The target is a RelE/ParE family toxin, or possibly one domain of it, from a type II toxin-antitoxin system in the archaeal order Methanomicrobiales. The site of interest spans several beta strands, the loops beside them and nearby stretches of helix.

The target's sequence: MTFRLMVDKRALGFLNSLEAKDQRIIKEKLKILQENPYPGSDGDKEKLHTNKKRESYRLHVARSFTVIYNINPDDNLVFITHIMSIEKAHRRYGRI

The starting binder, a 112-residue nanobody: EVQLVESGGGLVQAGGSLRLSCVASGIDISDDPMAWYRQPPGNERDWVATIYGDSIQYADSVKGRFTVSRDNAKNTLYLQMNSLEPEDTATYYCWDHQDDIWGQGTLVTVSS

Residues are numbered straight along each chain, not by an antibody convention. Every structure and binding outcome here came from a model's predictions, and none was measured in the lab. Each round edited the best design so far, called the parent. At the outset, the model could not place the nanobody on the toxin with confidence.

## Round 1: D54->S

The edit D54->S, in the binder's CDR2, scored below the parent. It traded a negative charge for a small hydroxyl group. Neither version had a reliable placement on the target, so there were no contacts to explain the drop.

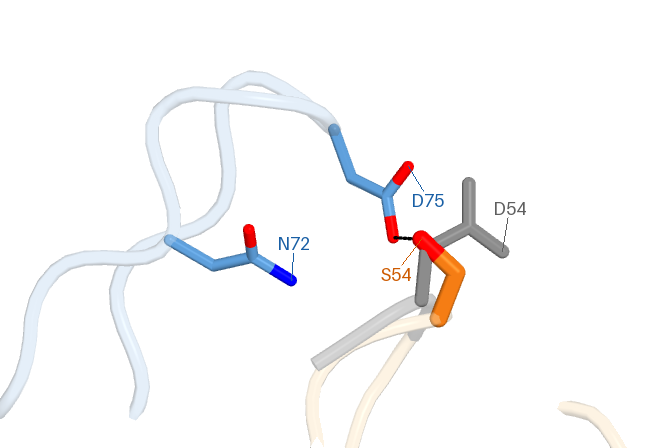
D54->S near target N72 and D75, with the old binder laid onto the new pose; in close-ups the old side chain is gray, the new one orange and the target blue. Dashes in these pictures mark polar contacts in a single prediction; some don't hold up in repeat predictions, and the text doesn't count them.

## Round 2: G53->R

With G53->R, the nanobody was less likely to bind, by the model. CDR2 received a long, positively charged side chain where it had none, but the binding position stayed uncertain. The edit was dropped.

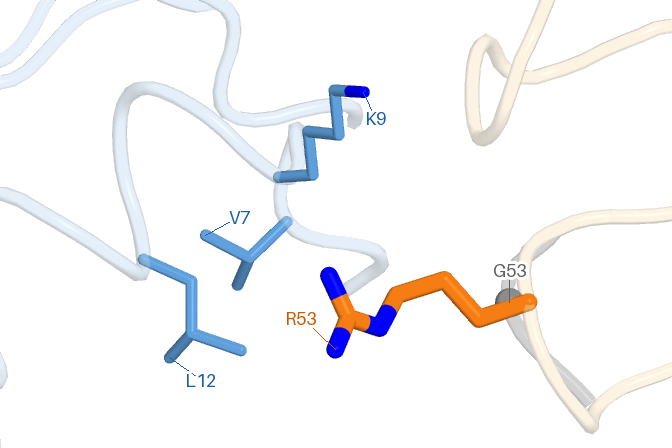
G53->R with target V7, K9 and L12, the old binder laid onto the new pose.

## Round 3: P33->G and Y52->M

P33->G in CDR1 and Y52->M in CDR2 together scored below the parent. Glycine loosens a backbone that proline restrains, and methionine is more flexible than tyrosine. No dependable interface emerged, and the two effects could not be separated.

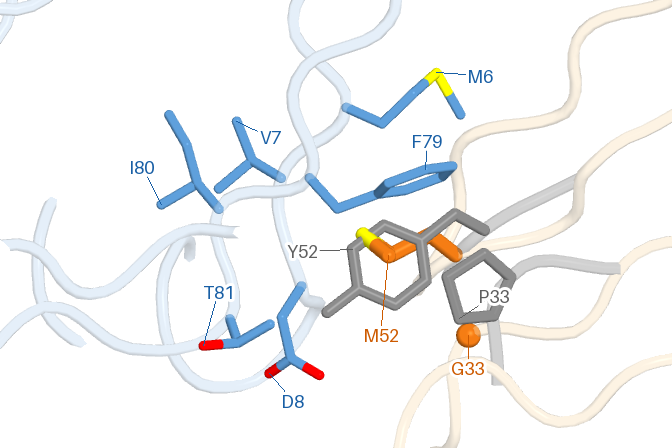
P33->G and Y52->M with target M6, V7, D8, F79, I80 and T81.

## Round 4: D31->Y and D54->S

Pairing D31->Y in CDR1 with D54->S gave a design that scored below the parent. It had two fewer negative charges and still no settled place on the toxin, leaving the cause unclear.

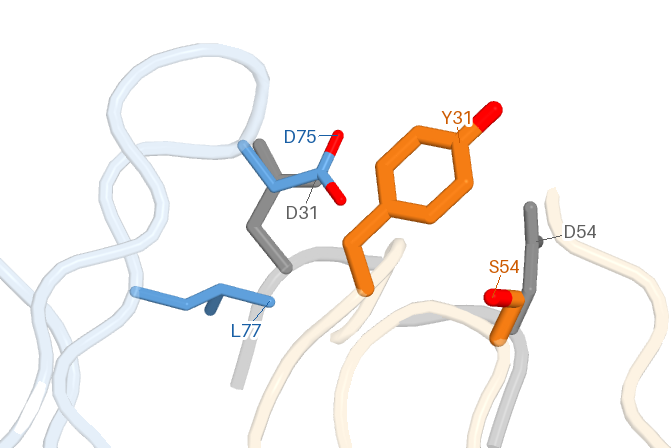
D31->Y and D54->S with target D75 and L77, the old binder laid onto the new pose.

## Round 5: D100->N

The CDR3 edit D100->N made binding less likely, by the model. Asparagine keeps roughly the shape of aspartate without its charge. The placement remained too uncertain to tie the result to any contact, and the starting sequence stayed the parent.

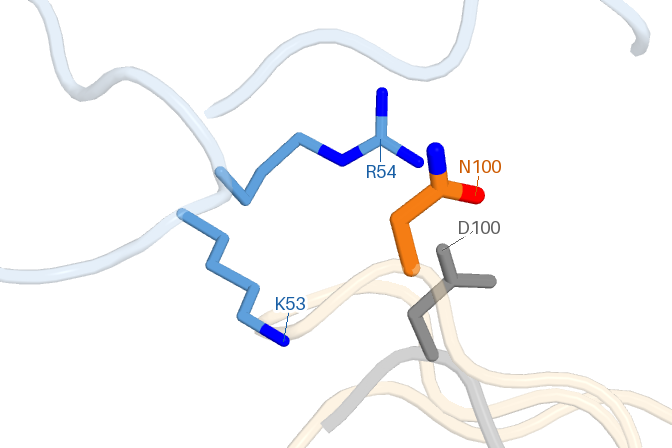
D100->N with target K53 and R54.

## Round 6: Y52->L and G53->R

Y52->L and G53->R, neighbors in CDR2, scored far above the parent, and both were carried forward. The model now placed the nanobody confidently. Binder L52 lay against target M6, V7, D8, F79 and T81, a partly nonpolar patch well suited to leucine. Binder R53 formed a salt bridge with target D8 and hydrogen bonds to H82 and the backbone of T81, despite sitting near the target's positive R10.

The same arginine had scored below the parent on its own in round 2, so its value appeared to depend on the leucine beside it. Y52->L was never tried alone, and the credit belongs to the pair.

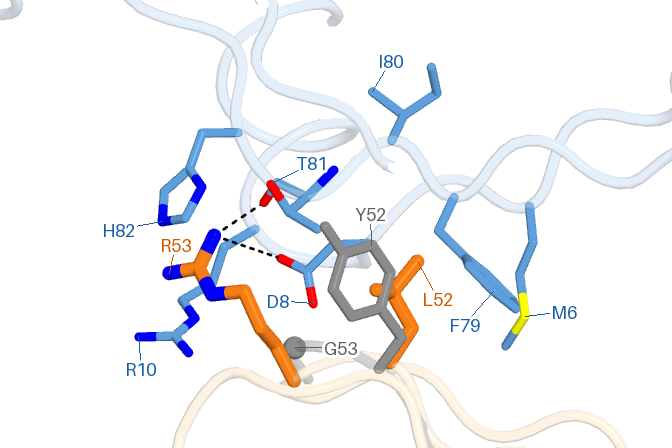
Y52->L and G53->R with target M6, D8, R10, F79, T81 and H82, the old binder laid onto the new pose.

## Round 7: D28->T and S55->K

Combining D28->T in CDR1 with S55->K in CDR2 scored far below the parent. The model no longer settled on a binding position. Before the edits, the backbone of binder D28 had hydrogen-bonded to target K52, while binder S55 touched target D8 and bonded to the backbone of V7 and K9. A long, positive lysine may have fitted poorly so close to the target's backbone and K9, though either edit could have been responsible.

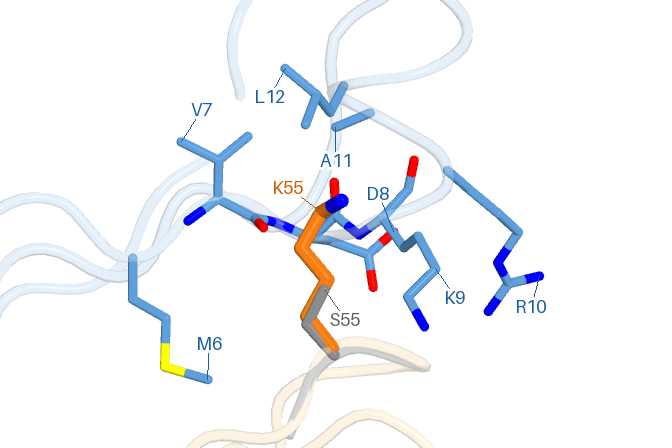
S55->K with target residues M6 through L12, the variant laid onto the parent's pose.

## Round 8: T50->V

After T50->V in CDR2, the design was far less likely to bind, by the model. Valine replaces threonine's hydroxyl with a methyl group, and both residues rested against target M6 and F79. The unchanged contacts did not explain so large a fall.

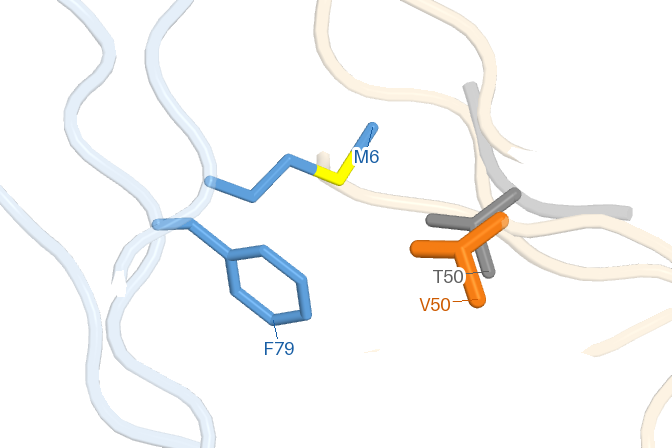
T50->V with target M6 and F79.

## Round 9: H97->N

H97->N in CDR3 scored above the parent and took its place. Like the histidine, binder N97 hydrogen-bonded to target R54 through both backbone and side chain, bonded to the backbone of I71, and touched N72 and F79. It gave up the ring's packing against R54.

Elsewhere, binder P33 reached target N70 and binder D99 reached target K52. Binder Q98 lost a hydrogen bond to target S56, and binder D100 came near the like-charged target D74. The smaller amide may have let the loops settle more comfortably while preserving the hydrogen bonds at position 97.

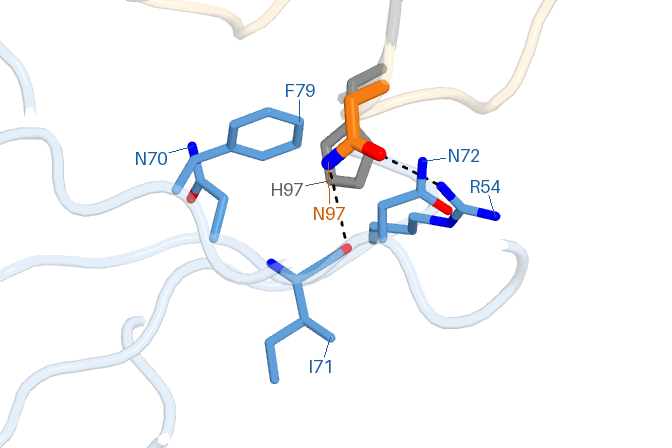
H97->N with target R54, N70, I71, N72 and F79.

## Round 10: D100->F

The edit D100->F in CDR3 scored far below the parent. Binder D100 had formed salt bridges with both K53 and R54 in a basic loop of the target. Phenylalanine only leaned against R54. Binder D99 gained a salt bridge with target K52 but lost its hydrogen bond to the backbone of K53. The two lost salt bridges probably mattered more than any relief from the repulsion by target D74.

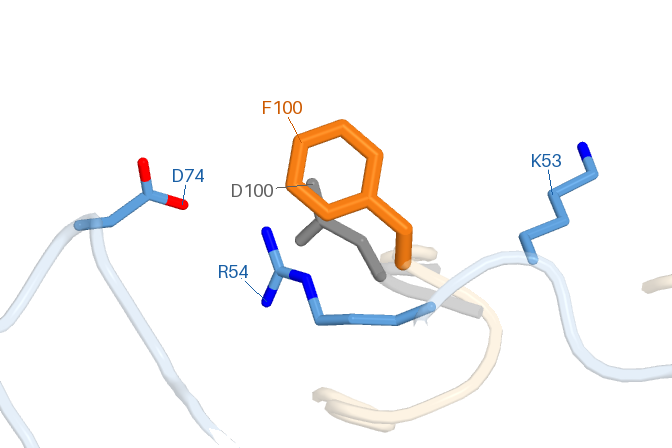
D100->F with target K53, R54 and D74.

## Round 11: N97->Q

N97->Q left the nanobody less likely to bind, by the model. Glutamine, one carbon longer, kept the side-chain hydrogen bonds to target R54 and the backbone of I71, and it packed against R54. However, its own backbone no longer bonded to R54, and the contacts that binder P33 and D99 had gained in round 9 disappeared. Length seemed to matter here as well as polarity.

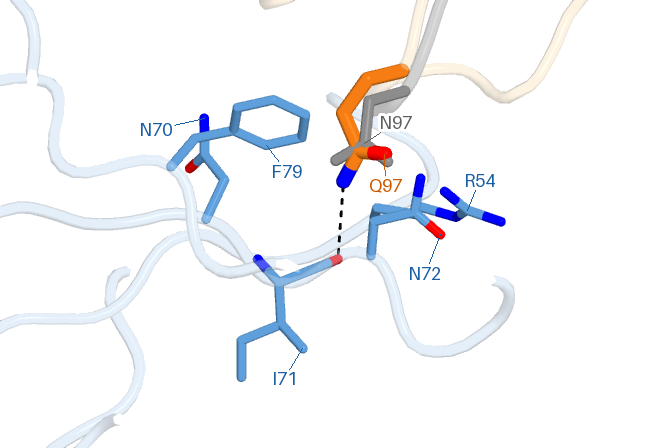
N97->Q with target R54, N70, I71, N72 and F79.

## Round 12: S55->P and I56->Y

Two CDR2 edits, S55->P and I56->Y, scored above the parent, and both were kept. Binder S55 had touched target D8 and hydrogen-bonded to D8 and K9, whereas P55 held only a bond from its backbone to K9. Binder I56 had made no consistent contact, but Y56 spread over target M6 and V7.

Binder T50 and L52 eased away from target M6, and L52 also left T81. Binder D31 gained contact with target H82, and new hydrogen bonds linked binder R53's backbone to target D8 and binder N97 to target N72. The tyrosine may have covered the nonpolar strand better while proline stiffened the loop, but neither edit was tested alone.

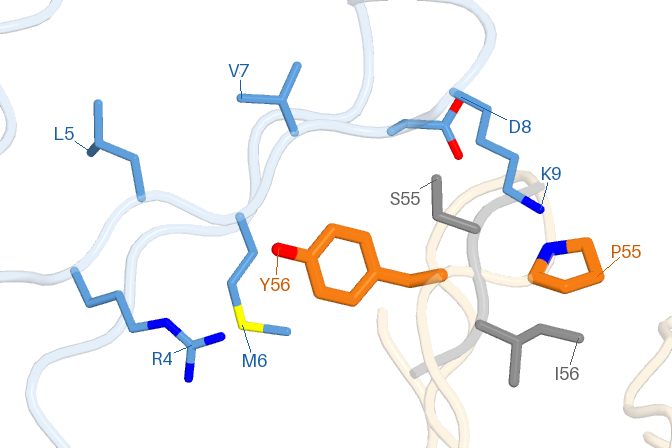
S55->P and I56->Y with target residues R4 through K9.

## Round 13: T50->I and D54->P

With T50->I and D54->P in CDR2, the design scored far below the parent. Its placement became unreliable. Binder T50 had only grazed target M6, while binder D54 had formed a salt bridge with target R10 and a backbone hydrogen bond to D8. Proline has neither a charge nor a backbone NH, which could account for the loss. Yet a nonpolar residue at binder position 50 had been costly by itself in round 8, so both edits were suspects.

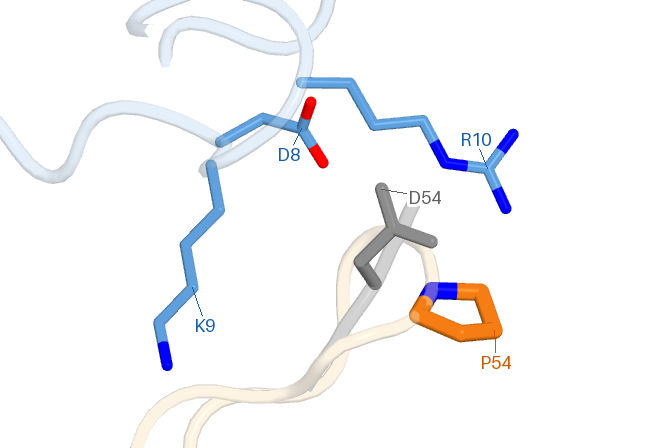
D54->P with target D8, K9 and R10.

## Round 14: L52->I and D99->W

L52->I in CDR2 and D99->W in CDR3 scored about level with the parent, which was retained. Binder I52 kept leucine's contacts with target D8 and F79, trading V7 for M6 and T81. Binder W99 still touched target K52 and added N51, but lacked aspartate's hydrogen bond to the backbone of K53. Binder D28 also lost its bond to target K52. Both positions may have been tolerant, or a gain at one may have offset a loss at the other.

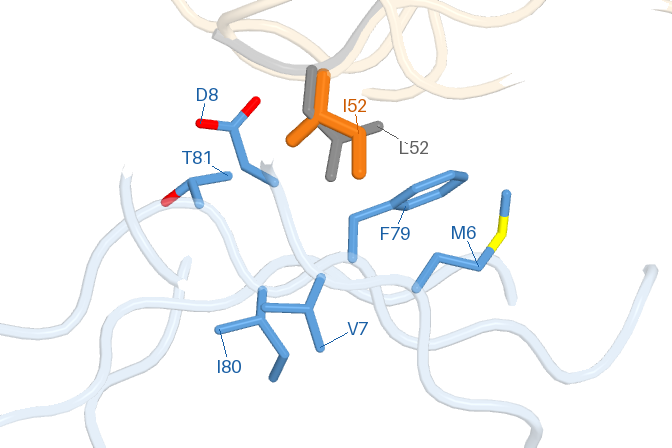
L52->I with target M6, V7, D8, F79, I80 and T81.

## Round 15: R53->H and D100->E

The model rated a design with R53->H in CDR2 and D100->E in CDR3 far less likely to bind. Binder H53 kept the backbone bond to target D8 and hydrogen-bonded to R10, but lost all of arginine's contacts with T81 and H82. Binder E100 kept the salt bridge with target R54 and lost the one with K53, while binder D99 traded its bond to the K53 backbone for a salt bridge with target K52. Histidine was probably too short and glutamate possibly too long, though their shares of the loss were unknown.

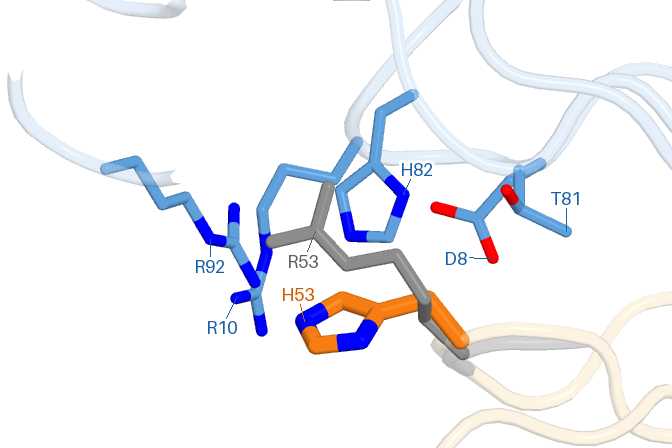
R53->H with target D8, R10, T81, H82 and R92.

## Round 16: D28->M and D31->S

The CDR1 pair D28->M and D31->S scored far below the parent. No trustworthy interface remained. Binder D31 had rested on target H82 and formed a salt bridge with R92, which serine cannot do. Binder D28 had bonded to target K52 through its backbone, so the role of its side chain was less clear. Removing two acids that faced a basic surface plausibly weakened the predicted attraction.

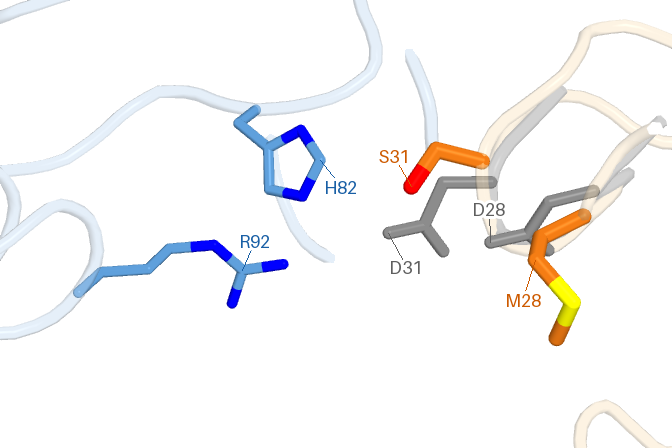
D28->M and D31->S with target H82 and R92, the variant laid onto the parent's pose.

## Round 17: N97->F

N97->F in CDR3 scored far below the parent. The ring packed widely, against target R54, N70, I71, N72 and F79, and the backbone bond to R54 survived. Gone were asparagine's side-chain hydrogen bonds to R54, N72 and the backbone of I71, along with binder P33's contact with target N70. A few new contacts elsewhere did not compensate. This spot appeared to reward hydrogen bonding over nonpolar bulk.

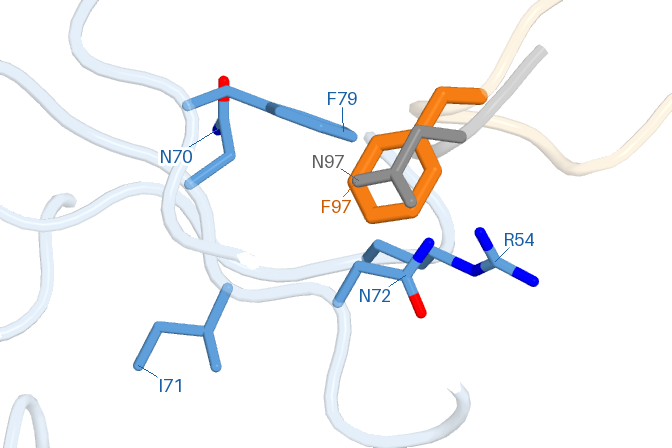
N97->F with target R54, N70, I71, N72 and F79.

## Round 18: P33->Y and D54->Y

Introducing P33->Y in CDR1 and D54->Y in CDR2 made binding far less likely, by the model. The nanobody's position was again uncertain. Binder P33 had nestled against target N70 and F79, where tyrosine may have been too large, and binder Y54 could not replace aspartate's salt bridge with target R10. Either change might have been enough.

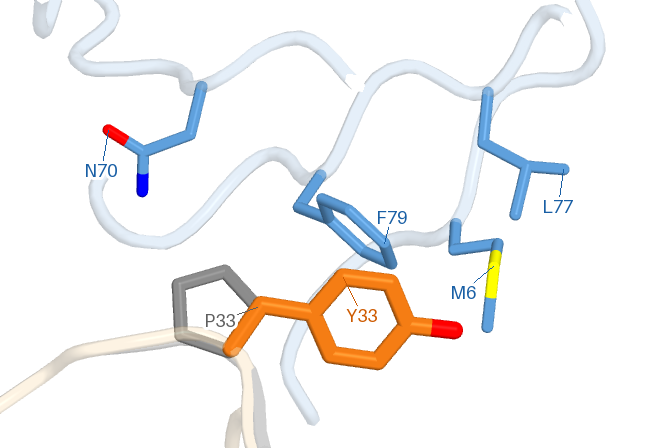
P33->Y with target M6, N70, L77 and F79, the variant laid onto the parent's pose.

## Round 19: R53->D and N97->F

R53->D in CDR2, together with N97->F in CDR3, scored far below the parent. The model could not place this variant reliably. N97->F had already been costly alone, although a defined interface had survived then. Replacing binder R53 with a short acid beside target D8, probably out of reach of T81 and H82, may have compounded the damage.

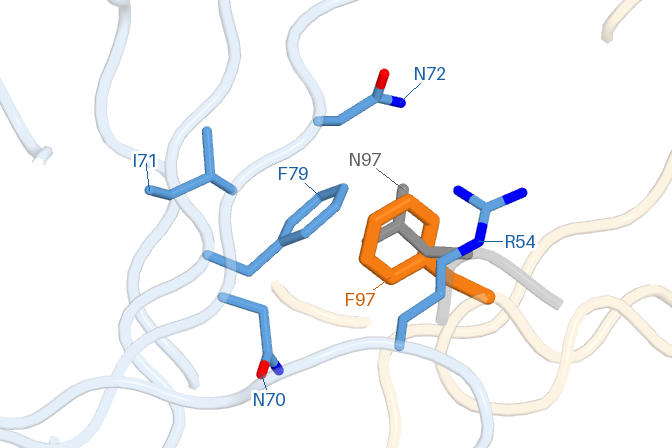
N97->F with target R54, N70, I71, N72 and F79.

## What the predictions favor

The best design was the one from round 12, carrying Y52->L, G53->R, S55->P, I56->Y and H97->N. It scored far above the start and had a confidently predicted interface.

Its sequence: EVQLVESGGGLVQAGGSLRLSCVASGIDISDDPMAWYRQPPGNERDWVATILRDPYQYADSVKGRFTVSRDNAKNTLYLQMNSLEPEDTATYYCWDNQDDIWGQGTLVTVSS

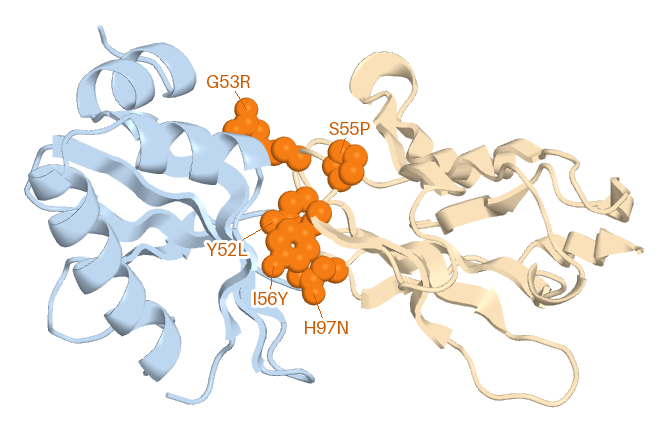
The final complex, with the target pale blue, the binder pale orange and the side chains that differ from the start as orange spheres.

On the target's strands, the predictions favored nonpolar cover for M6, V7 and F79, supplied by leucine (or perhaps isoleucine) at binder position 52, tyrosine at 56 next to P55, and a compact proline at 33. Alongside L52, they favored a long arginine at binder position 53, reaching target D8, T81 and H82. At binder position 97, a short amide suited the hydrogen-bonding partners on target R54, I71 and N72, while neighboring binder Q98 bonded along the backbone of target K53 to E55.

Around that core, the favored design met the target's positive charges with aspartates: binder D31 with target R92, D32 with K52, D54 with R10, and D100 with K53 and R54. The case was clearest for D100, since D31 and D54 were changed in the established interface only alongside other edits, and D32 was never changed.

The predictions argued against removing those acids, shortening binder R53, putting a longer or aromatic side chain at binder position 97, or replacing binder T50 with a nonpolar residue. Extra packing did not make up for lost hydrogen bonds at position 97, and even a swap that kept the same contacts, as at position 50, could be costly.